Refining a minibinder against a haloarchaeal response regulator

The starting design is a 91-residue helical minibinder, modelled lying across a response regulator from unclassified Halobacteriales. The target sequence may be just one domain of that protein.

Target: MASTDQTRVLLADDQAEIRLMLEAKFRQEGYEITAVEDGRECLDVLTDENTELPDLVILDVMMPRVDGFRALREIRETHELSIPVVMLTSRDQEEDTVRALDAGVTEYVTKPFSPRELIARLDRHL

Starting design: SIREFFANISDPALEARLRRLLRENKRPLRRLIERVPDADYDDAYRIMEEARAEAGGGWSPEDERSIEFLAQLYEQFHDDGEGWLELLADV

Folding the sequences together gives this model.
């Protein structure tokens, strides 16, 4: 299945197991996925002139160096990108939900998540 | 398949860690495969959690993350029961 129109996803999560599992799942579903370890690498990909922008970004909240909230803010404010952003969090607190909405998140998903359910949620924004 | 997923792990440290996770959770996984071969995430998690509780011992955040990951992985490959059993026999 080769296509220049394959949906592209950028994943930033510091857990190697999560990256490995989601890479496999997204490829099974026909997506092109790039997985990075933190928010800095995520921003580097988004600002690389030699790389096409992804159609959707998945951000873990808790990452070293540049966390998910800071990455989201830079995406929306510094780089003015409107790409859908889904955030993954291990906390389900109203404060974090409001903060994410104020920062311009597209969807906020709590860990643990069903990979099947995650795909279904993401598909709504593509 | 689940066997292909493991065969394609390029990082030896990650592969070793995930194979250890399988060894430590053989009973939970076997129960899952035998009772509810098409389990979704929630059922997979619950069944494995129950099997771990029956074996005794503590329940750490690391144990929780391990079962969460295995449940996620099982949902992804639940229709490959033979592959799962072969993998468990090798670890």
């Amino acid at each position: 299945m080769a296509s220049t129109d394959q949906t592209r996803v950028l994943l930033a999560d510091d857990q190697a197991e999560i990256r490995l599992m989601l890479e496999a799942k997204f490829r099974q579903e026909g997506y092109e996925i790039t997985a990075v370890e933190d928010g800095r690498e995520c921003l580097d990909v988004l600002t690389d002139e030699n790389t096409e922008l992804p159609d959707l970004v998945i951000l873990d909240v808790m990452m070293p160096r540049v966390d998910g909230f800071r990455a989201l803010r830079e995406i929306r404010e510094t780089h003015e990108l409107s790409i859908p952003v889904v955030m993954l969090t291990s906390r389900d607190q109203e404060e974090d939900t409001v903060r994410a909405l104020d920062a311009g998140v597209t969807e906020y998903v709590t860990k643990p998540f069903s990979p099947r359910e995650l795909i279904a949620r993401l598909d709504r924004h593509l | 398949s689940i066997r292909e997923f493991f065969a394609n792990i390029s990082d030896p440290a990650l592969e070793a860690r995930l194979r250890r996770l399988l060894r430590e959770n053989k009973r939970p996984l076997r129960r899952l495969i035998e009772r509810v071969p098409d389990a979704d995430y929630d059922d997979a998690y619950r069944i494995m959690e129950e099997a771990r509780a029956e074996a005794g011992g503590g329940w750490s955040p690391e144990d929780e993350r391990s079962i969460e990951f295995l449940a996620q992985l099982y949902e992804q490959f639940h229709d490959d029961g033979e592959g799962w059993l072969e993998l468990l026999a090798d670890v």

The binder covers two neighbouring patches. One is a target helix, where binder F5, I9, L14, F69 and Q76 settle among A16, E17, L20, M21, A24 and K25, and binder R17 forms a salt bridge with target E17. The other is the target's P112, F113 and S114 loop, which runs into a helix at P115 and R116 and is met by binder Y41, E68 and E75. Binder Q72 spans the two patches.

Every structure here is computed, and the effect of each mutation is inferred from how a model rates the interface, with nothing measured. Each candidate is built on the working design, the best so far, and compared with it.

How would predicted binding shift if the binder took on F5Y+L18A+E68D+Q72G? It would likely weaken sharply, and no reliable pose emerges. Previously, binder F5 lay on target L20, M21 and A24, L18 grazed the same helix, and E68 rested on target P112. Glycine removes the side chain with which Q72 touched target M21 and P115 and hydrogen bonded to the F113 backbone. That is a plausible cost, but the four mutations cannot be separated.

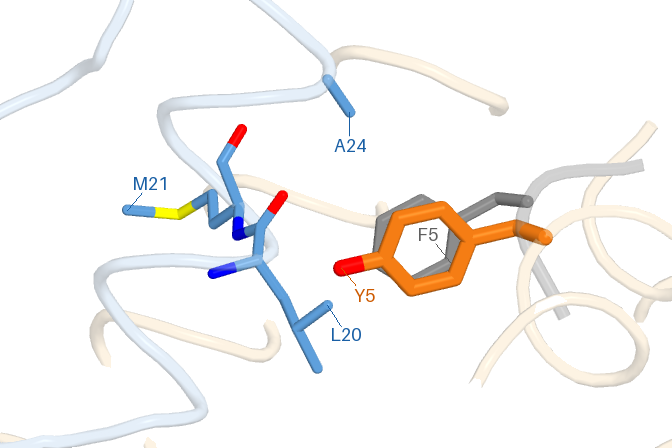
F5Y beside target L20, M21 and A24, with the old side chain gray, the new one orange and target residues blue. Here and below, any dashes link polar atoms that lie close in one sampled model; some don't hold up in repeat predictions, and the text doesn't count them.

Does Y41F+Q72M give the target a stronger predicted partner? Yes, a much stronger one, and it becomes the working design. Without its hydroxyl, the ring at 41 on the binder's third helix adds target F113 to its contacts with P112 and S114. M72, on the fourth helix, trades a hydrogen bond for packing among target I18, M21, F113 and P115. Binder E68 now bonds to the F113 backbone instead, and Y45 and R65 reach target P112 and Q15, though a few other contacts lapse. Both mutations remove polar groups from largely nonpolar surroundings, which may explain the gain.

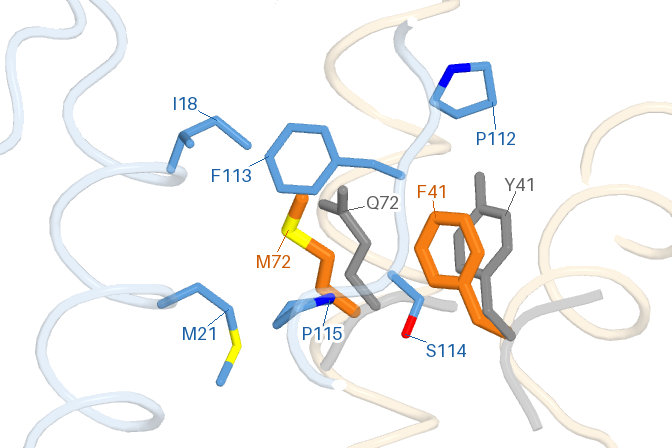
Q72M and Y41F with target I18, M21 and P112 through P115.

Is I9F+L14Y+M72H+L73F computed to be favourable or unfavourable for binding? Strongly unfavourable, with no dependable pose. Binder I9, L14 and L73 had touched target L20, A16 and M21 respectively, while M72 sat between the patches. Four rigid rings in place of aliphatic side chains may be more than this face can accommodate.

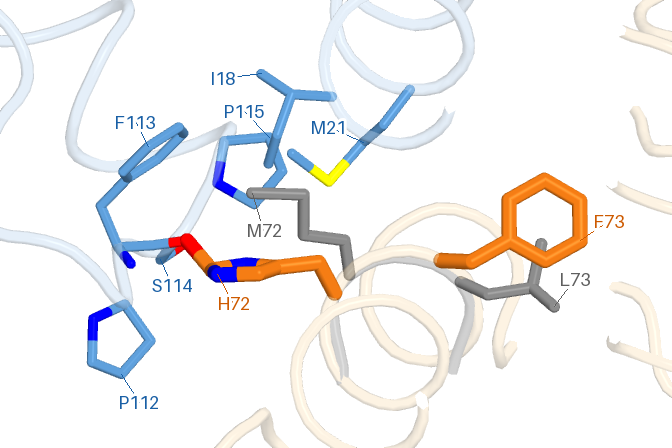
M72H and L73F with target I18, M21 and P112 through P115.

Does the L14V+F41Y variant lose predicted affinity? Yes, a great deal. Binder L14 rested on target A16, whereas the shorter valine only brushes A16 and L20. Tyrosine at 41 gives up target F113, and the recently gained contacts of binder Y45, R65 and E68 disappear too. This reversal suggests that the hydroxyl fits poorly against the loop, although valine may share the blame.

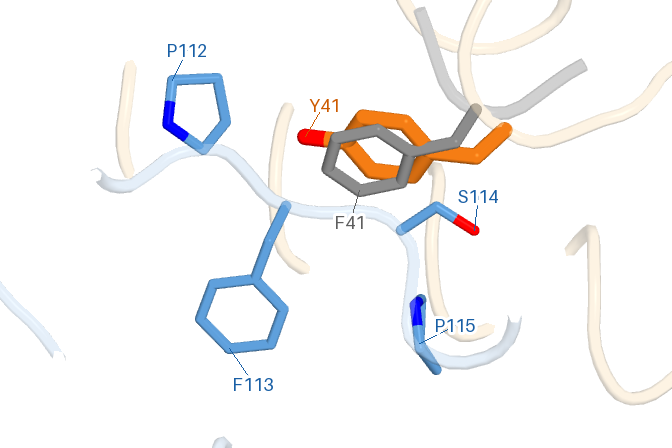
F41Y beside target P112, F113, S114 and P115.

What would F5M+F69T do to modelled binding? It would probably weaken it greatly. Methionine at 5, on the binder's first helix, keeps target L20 but loses A24. Threonine at 69 keeps target E17 but loses M21, and the bond from binder E68 to the F113 backbone also goes. The likely cost is poorer coverage of the target helix's nonpolar face.

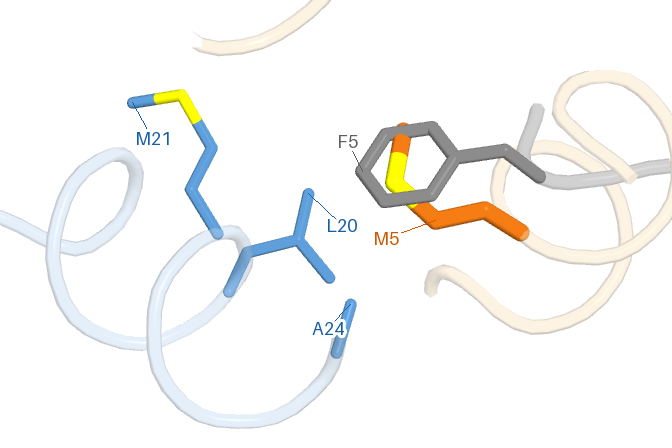
F5M beside target L20, M21 and A24.

Would R35E+E68Q make a stronger predicted partner than the working design? Yes, and both mutations are carried forward. Binder position 35 has no lasting target contact in either form. Q68 keeps glutamate's contact with target P112 and its bond to the F113 backbone, and packs against F113 in place of K111. Binder M72 meanwhile shifts from target F113 to L22. A neutral amide may be easier to bury here than a carboxylate, but a contribution from R35E cannot be excluded.

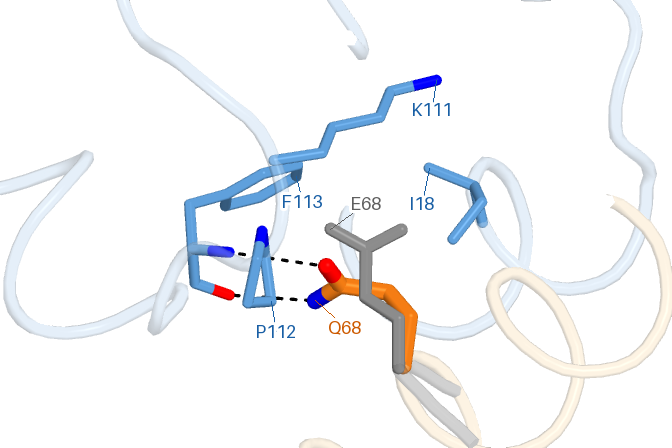
E68Q with target I18, K111, P112 and F113.

Do the predictions count R65K+L73Y as favourable or unfavourable? Unfavourable. Lysine at 65 touches target Q15 as arginine did, and tyrosine at 73 keeps target M21 while adding a hydrogen bond to the E17 backbone. However, binder F69 loses target M21, and M72 loses L22. The larger ring may disturb its neighbours enough to outweigh the new bond and some extra contacts from binder L14 and L18.

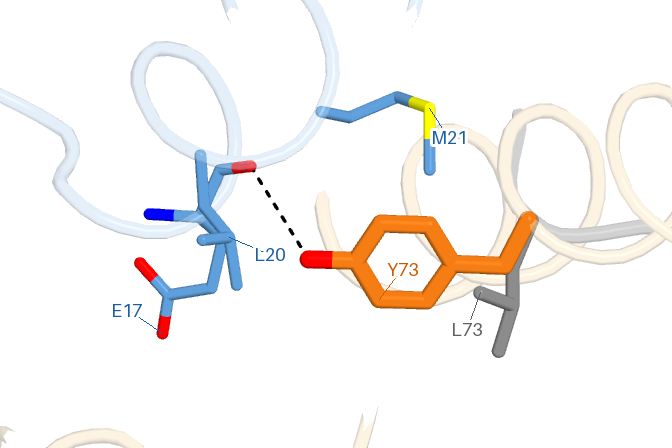
L73Y beside target E17, L20 and M21.

Is the F41Y+F69H variant expected to lose affinity? Yes, heavily. Histidine at 69 retains target E17 and M21, adds I18 and hydrogen bonds to Q15. Tyrosine at 41, however, loses target F113 and P115, and binder Y45, R65 and Q68 each lose a contact. The echo of the earlier F41Y candidate points toward the hydroxyl, without clearing histidine.

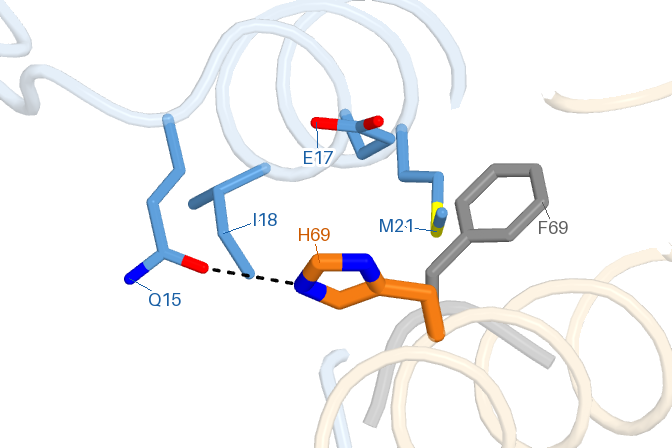
F69H with target Q15, E17, I18 and M21.

How would predicted binding respond to F69Y+L73R? It would likely fall steeply, and the model finds no convincing pose. Binder F69 and L73 both lay against target M21, with F69 also on E17. Bringing a hydroxyl and a positive charge to that methionine may spoil a nonpolar contact.

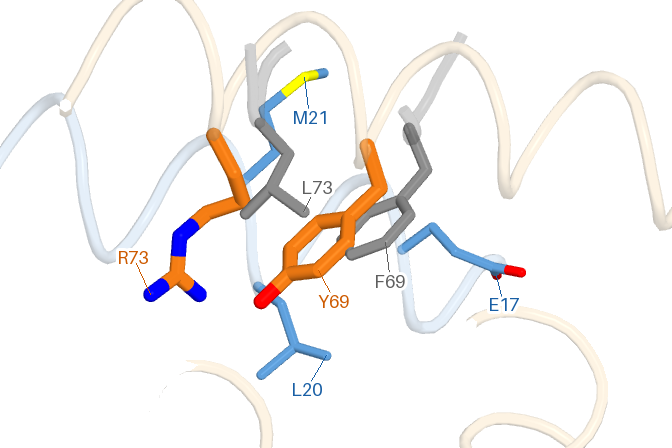
F69Y and L73R beside target E17, L20 and M21.

Does F5L+M72Q offer the target a stronger partner in the model? No, a far weaker one. Leucine at 5 holds only target L20, letting go of M21 and A24. Glutamine at 72 regains its original bond to the target F113 backbone but loses L22, while binder F41 slips off F113 and S114, and Y45 off P112. Here too, a hydrogen bond seems a poor substitute for nonpolar packing.

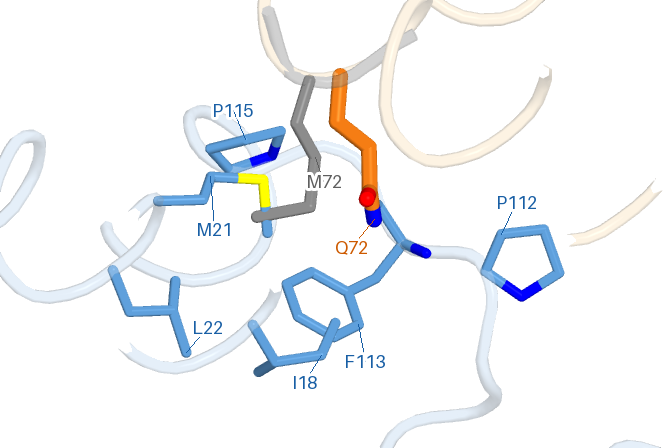
M72Q with target I18, M21, L22, P112, F113 and P115.

Is L14F+Y45Q favourable or unfavourable for predicted binding? Very unfavourable, leaving no trustworthy pose. Binder L14 had touched target A16, and Y45 had rested on P112. Phenylalanine could crowd the first site, while glutamine removes a ring from the second. Either might be responsible.

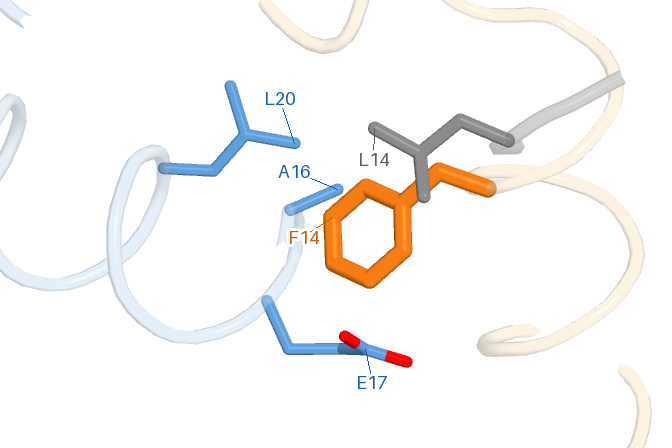
L14F beside target A16, E17 and L20.

Does the F5Y+R17M variant lose computed affinity? Yes, by a wide margin. Tyrosine at 5 keeps target L20 but loses M21 and A24. Methionine at binder position 17 still touches target E17, yet cannot form arginine's salt bridge, and binder E75 loses its hydrogen bond to target S114. Leaving the glutamate without its countercharge probably adds to the cost of thinner packing.

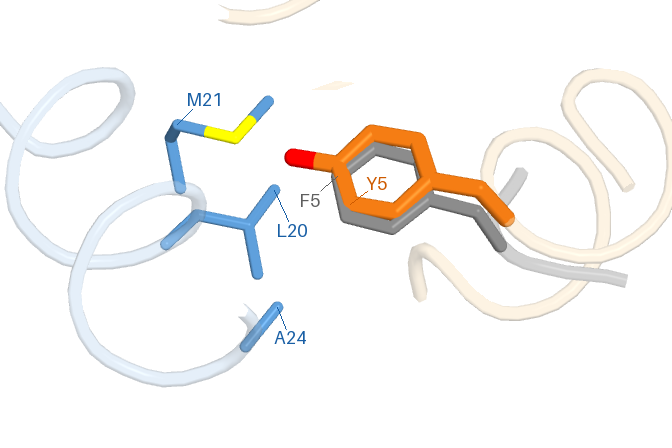
F5Y with target L20, M21 and A24.

How would modelled binding shift with E49R+H78R? It would likely weaken. Binder E49 had no steady target contact, but arginine there comes near target R91 and may be repelled. Binder H78, in a loop, just grazed target R116, and its replacement makes no lasting contact. Binder E75 gains a salt bridge to R116 while losing its bond to S114.

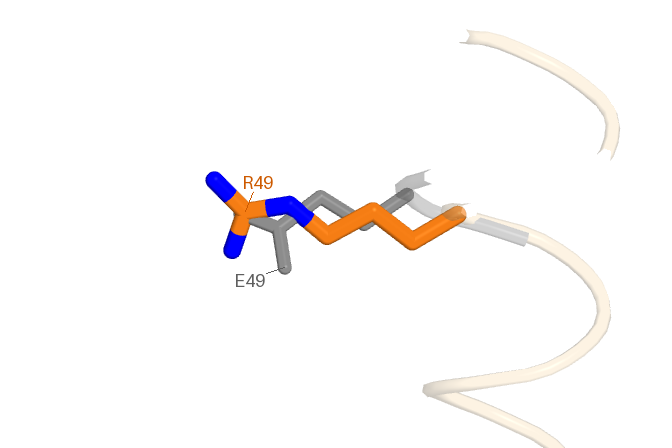
E49R, with no target residue close enough to be drawn.

Would the target find a stronger predicted partner in I9W+M72I? No, a much weaker one, with no credible pose. Tryptophan puts a bulky group in the loop where binder I9 touched target L20. Isoleucine at 72 is nonpolar, but its branched shape may not follow methionine's path to target M21, L22 and P115. Without a pose, both explanations remain tentative.

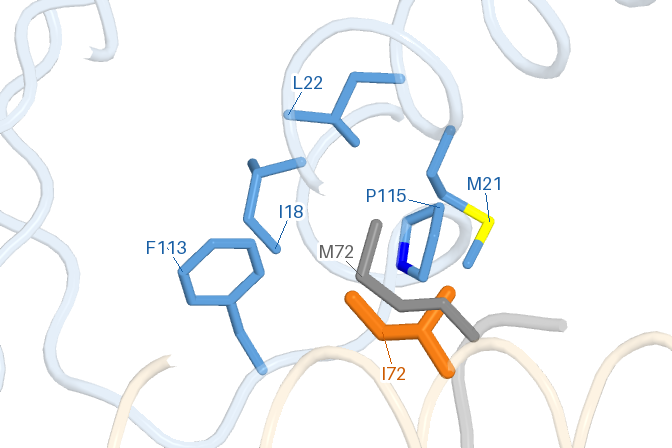
M72I with target I18, M21, L22, F113 and P115.

Is Q68Y+L73I expected to be favourable or unfavourable for binding? Markedly unfavourable. Tyrosine at 68 keeps glutamine's contacts with target P112 and F113, including the backbone bond, and adds I18 and K111. Isoleucine at 73 still touches target M21. Binder E75 loses its bond to target S114, but the contacts do little to explain so large a drop.

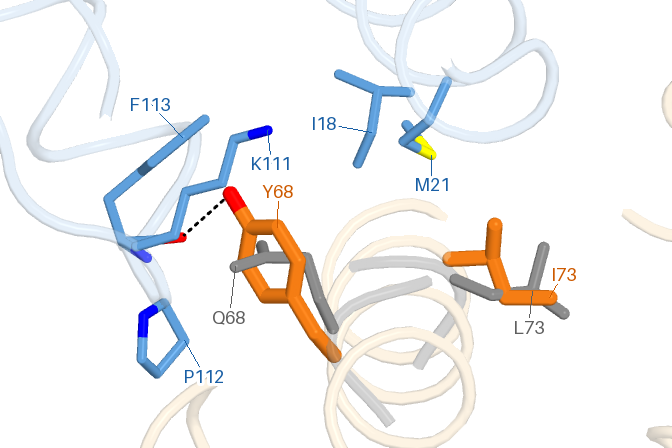
Q68Y and L73I with target I18, M21, K111, P112 and F113.

Does F41R+E75N cost the binder predicted affinity? Yes, a large amount. Arginine at 41 touches target P112 and F113 and bonds to the P112 backbone, but loses S114 and P115 and brings its charge near R121. Asparagine at 75 hardly reaches target S114, where glutamate bonded to both S114 and the R116 backbone. Binder Q68 also leaves the loop. New contacts elsewhere, including a salt bridge from binder R65 to target D14, apparently cannot compensate.

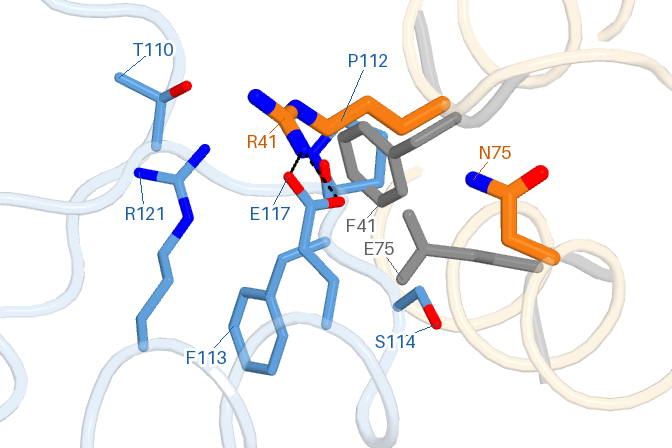
F41R and E75N near target P112, F113, S114, E117 and R121, with the old binder laid onto the new pose.

What would M72L+E75D do to predicted binding? It would probably weaken it. Leucine at 72 keeps target M21 and P115 but loses L22. Aspartate at 75 forms neither of glutamate's hydrogen bonds and only skims target K25 and P115, while binder Q68 loses P112. In this combination, the shorter side chains seem to fall short of their partners.

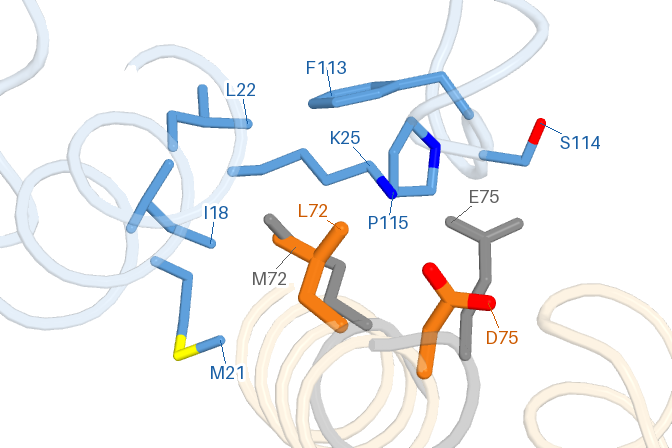
M72L and E75D with target I18, M21, L22, K25, F113, S114 and P115.

Is F5V+F41L+E75D+Q76G a stronger partner for the target, as modelled? Yes, and it becomes the working design. Binder V5 holds target L20 and A24, losing M21, and L41 holds P112, F113 and S114, losing P115. This time D75 packs against target S114 and P115, hydrogen bonds to S114 and R116, and forms a salt bridge with R116. G76 replaces glutamine's contacts with target M21 and Q28 with a backbone hydrogen bond to K25.

Binder M72 gains target P112 and F113, although Y45 and R65 lose their contacts and Q68 its backbone bond. Smaller side chains may let the binder settle where aspartate can reach its partners, which would explain why E75D behaves differently here. No single mutation can be credited.

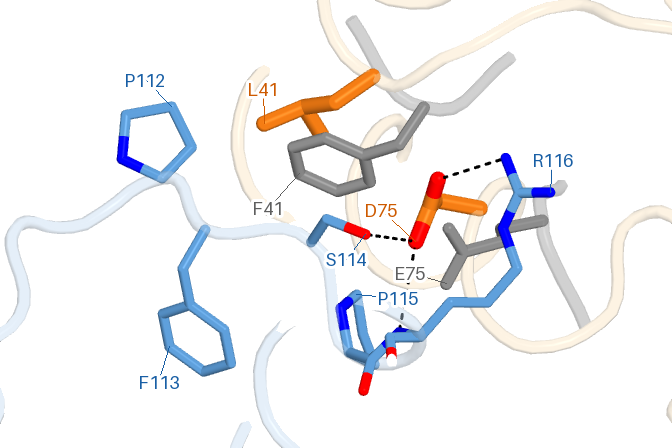
E75D and F41L with target P112 through R116.

Does L14I+D75F come out favourable or unfavourable for computed binding? Strongly unfavourable. Isoleucine at 14 keeps target A16 but loses E17. Phenylalanine at 75 merely brushes target P115 and R116, giving up aspartate's hydrogen bonds and salt bridge. Losing that polar network is the likelier cause, though the two mutations are not tested apart.

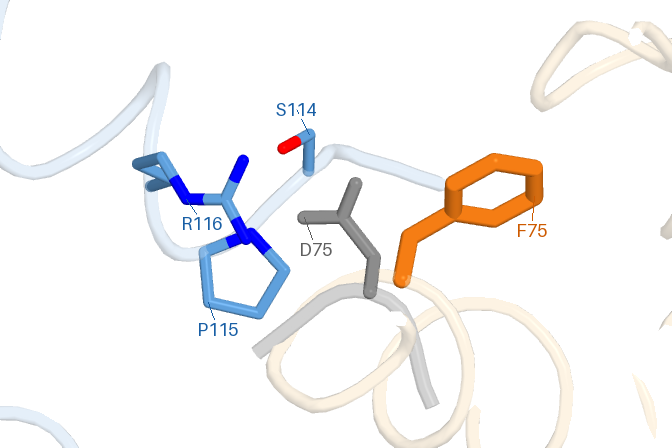
D75F beside target S114, P115 and R116.

The best design overall carries F5V+R35E+Y41L+E68Q+Q72M+E75D+Q76G relative to the start. It is predicted to bind far better, with a confidently modelled interface.

Final design: SIREVFANISDPALEARLRRLLRENKRPLRRLIEEVPDADLDDAYRIMEEARAEAGGGWSPEDERSIQFLAMLYDGFHDDGEGWLELLADV

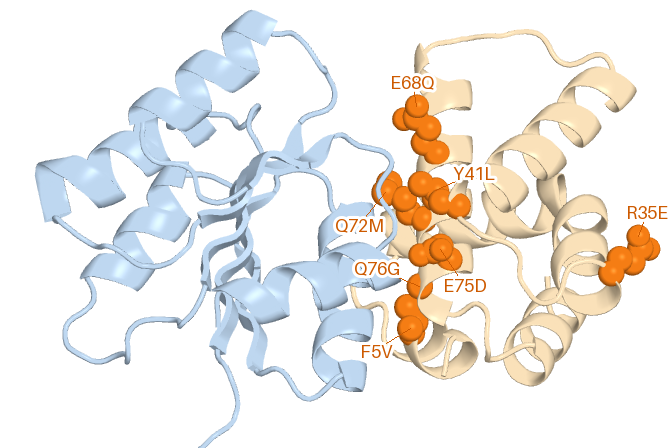
The whole final complex, with the target pale blue, the binder pale orange and side chains that differ from the start as orange spheres.

So what does this target want from a binder? The predictions favour a nonpolar centre with well-placed charges around it, bearing in mind that every candidate changes several positions. Binder M72 bridges target M21 and the loop, with F69 and L73 also covering M21, and every candidate that replaces one of these three fares worse. Against target P112, F113 and S114, position 41 does best as leucine or phenylalanine, with a neutral Q68 alongside. On the target helix, the predictions favour valine or phenylalanine at binder position 5, both of which reach A24 as well as L20, together with I9, L14 and F77.

The favoured charges are binder R17 opposite target E17, and an acid at 75 facing target S114 and R116. Aspartate serves there in the design that also has V5, L41 and G76, with H78 adding a hydrogen bond to R116. The predictions argue against bulky rings at binder positions 9, 14 and 73, polar replacements at 41, 69 and 72, and arginines near target R91 or R121. They also give little reward to an extra hydrogen bond that comes at the expense of nonpolar packing.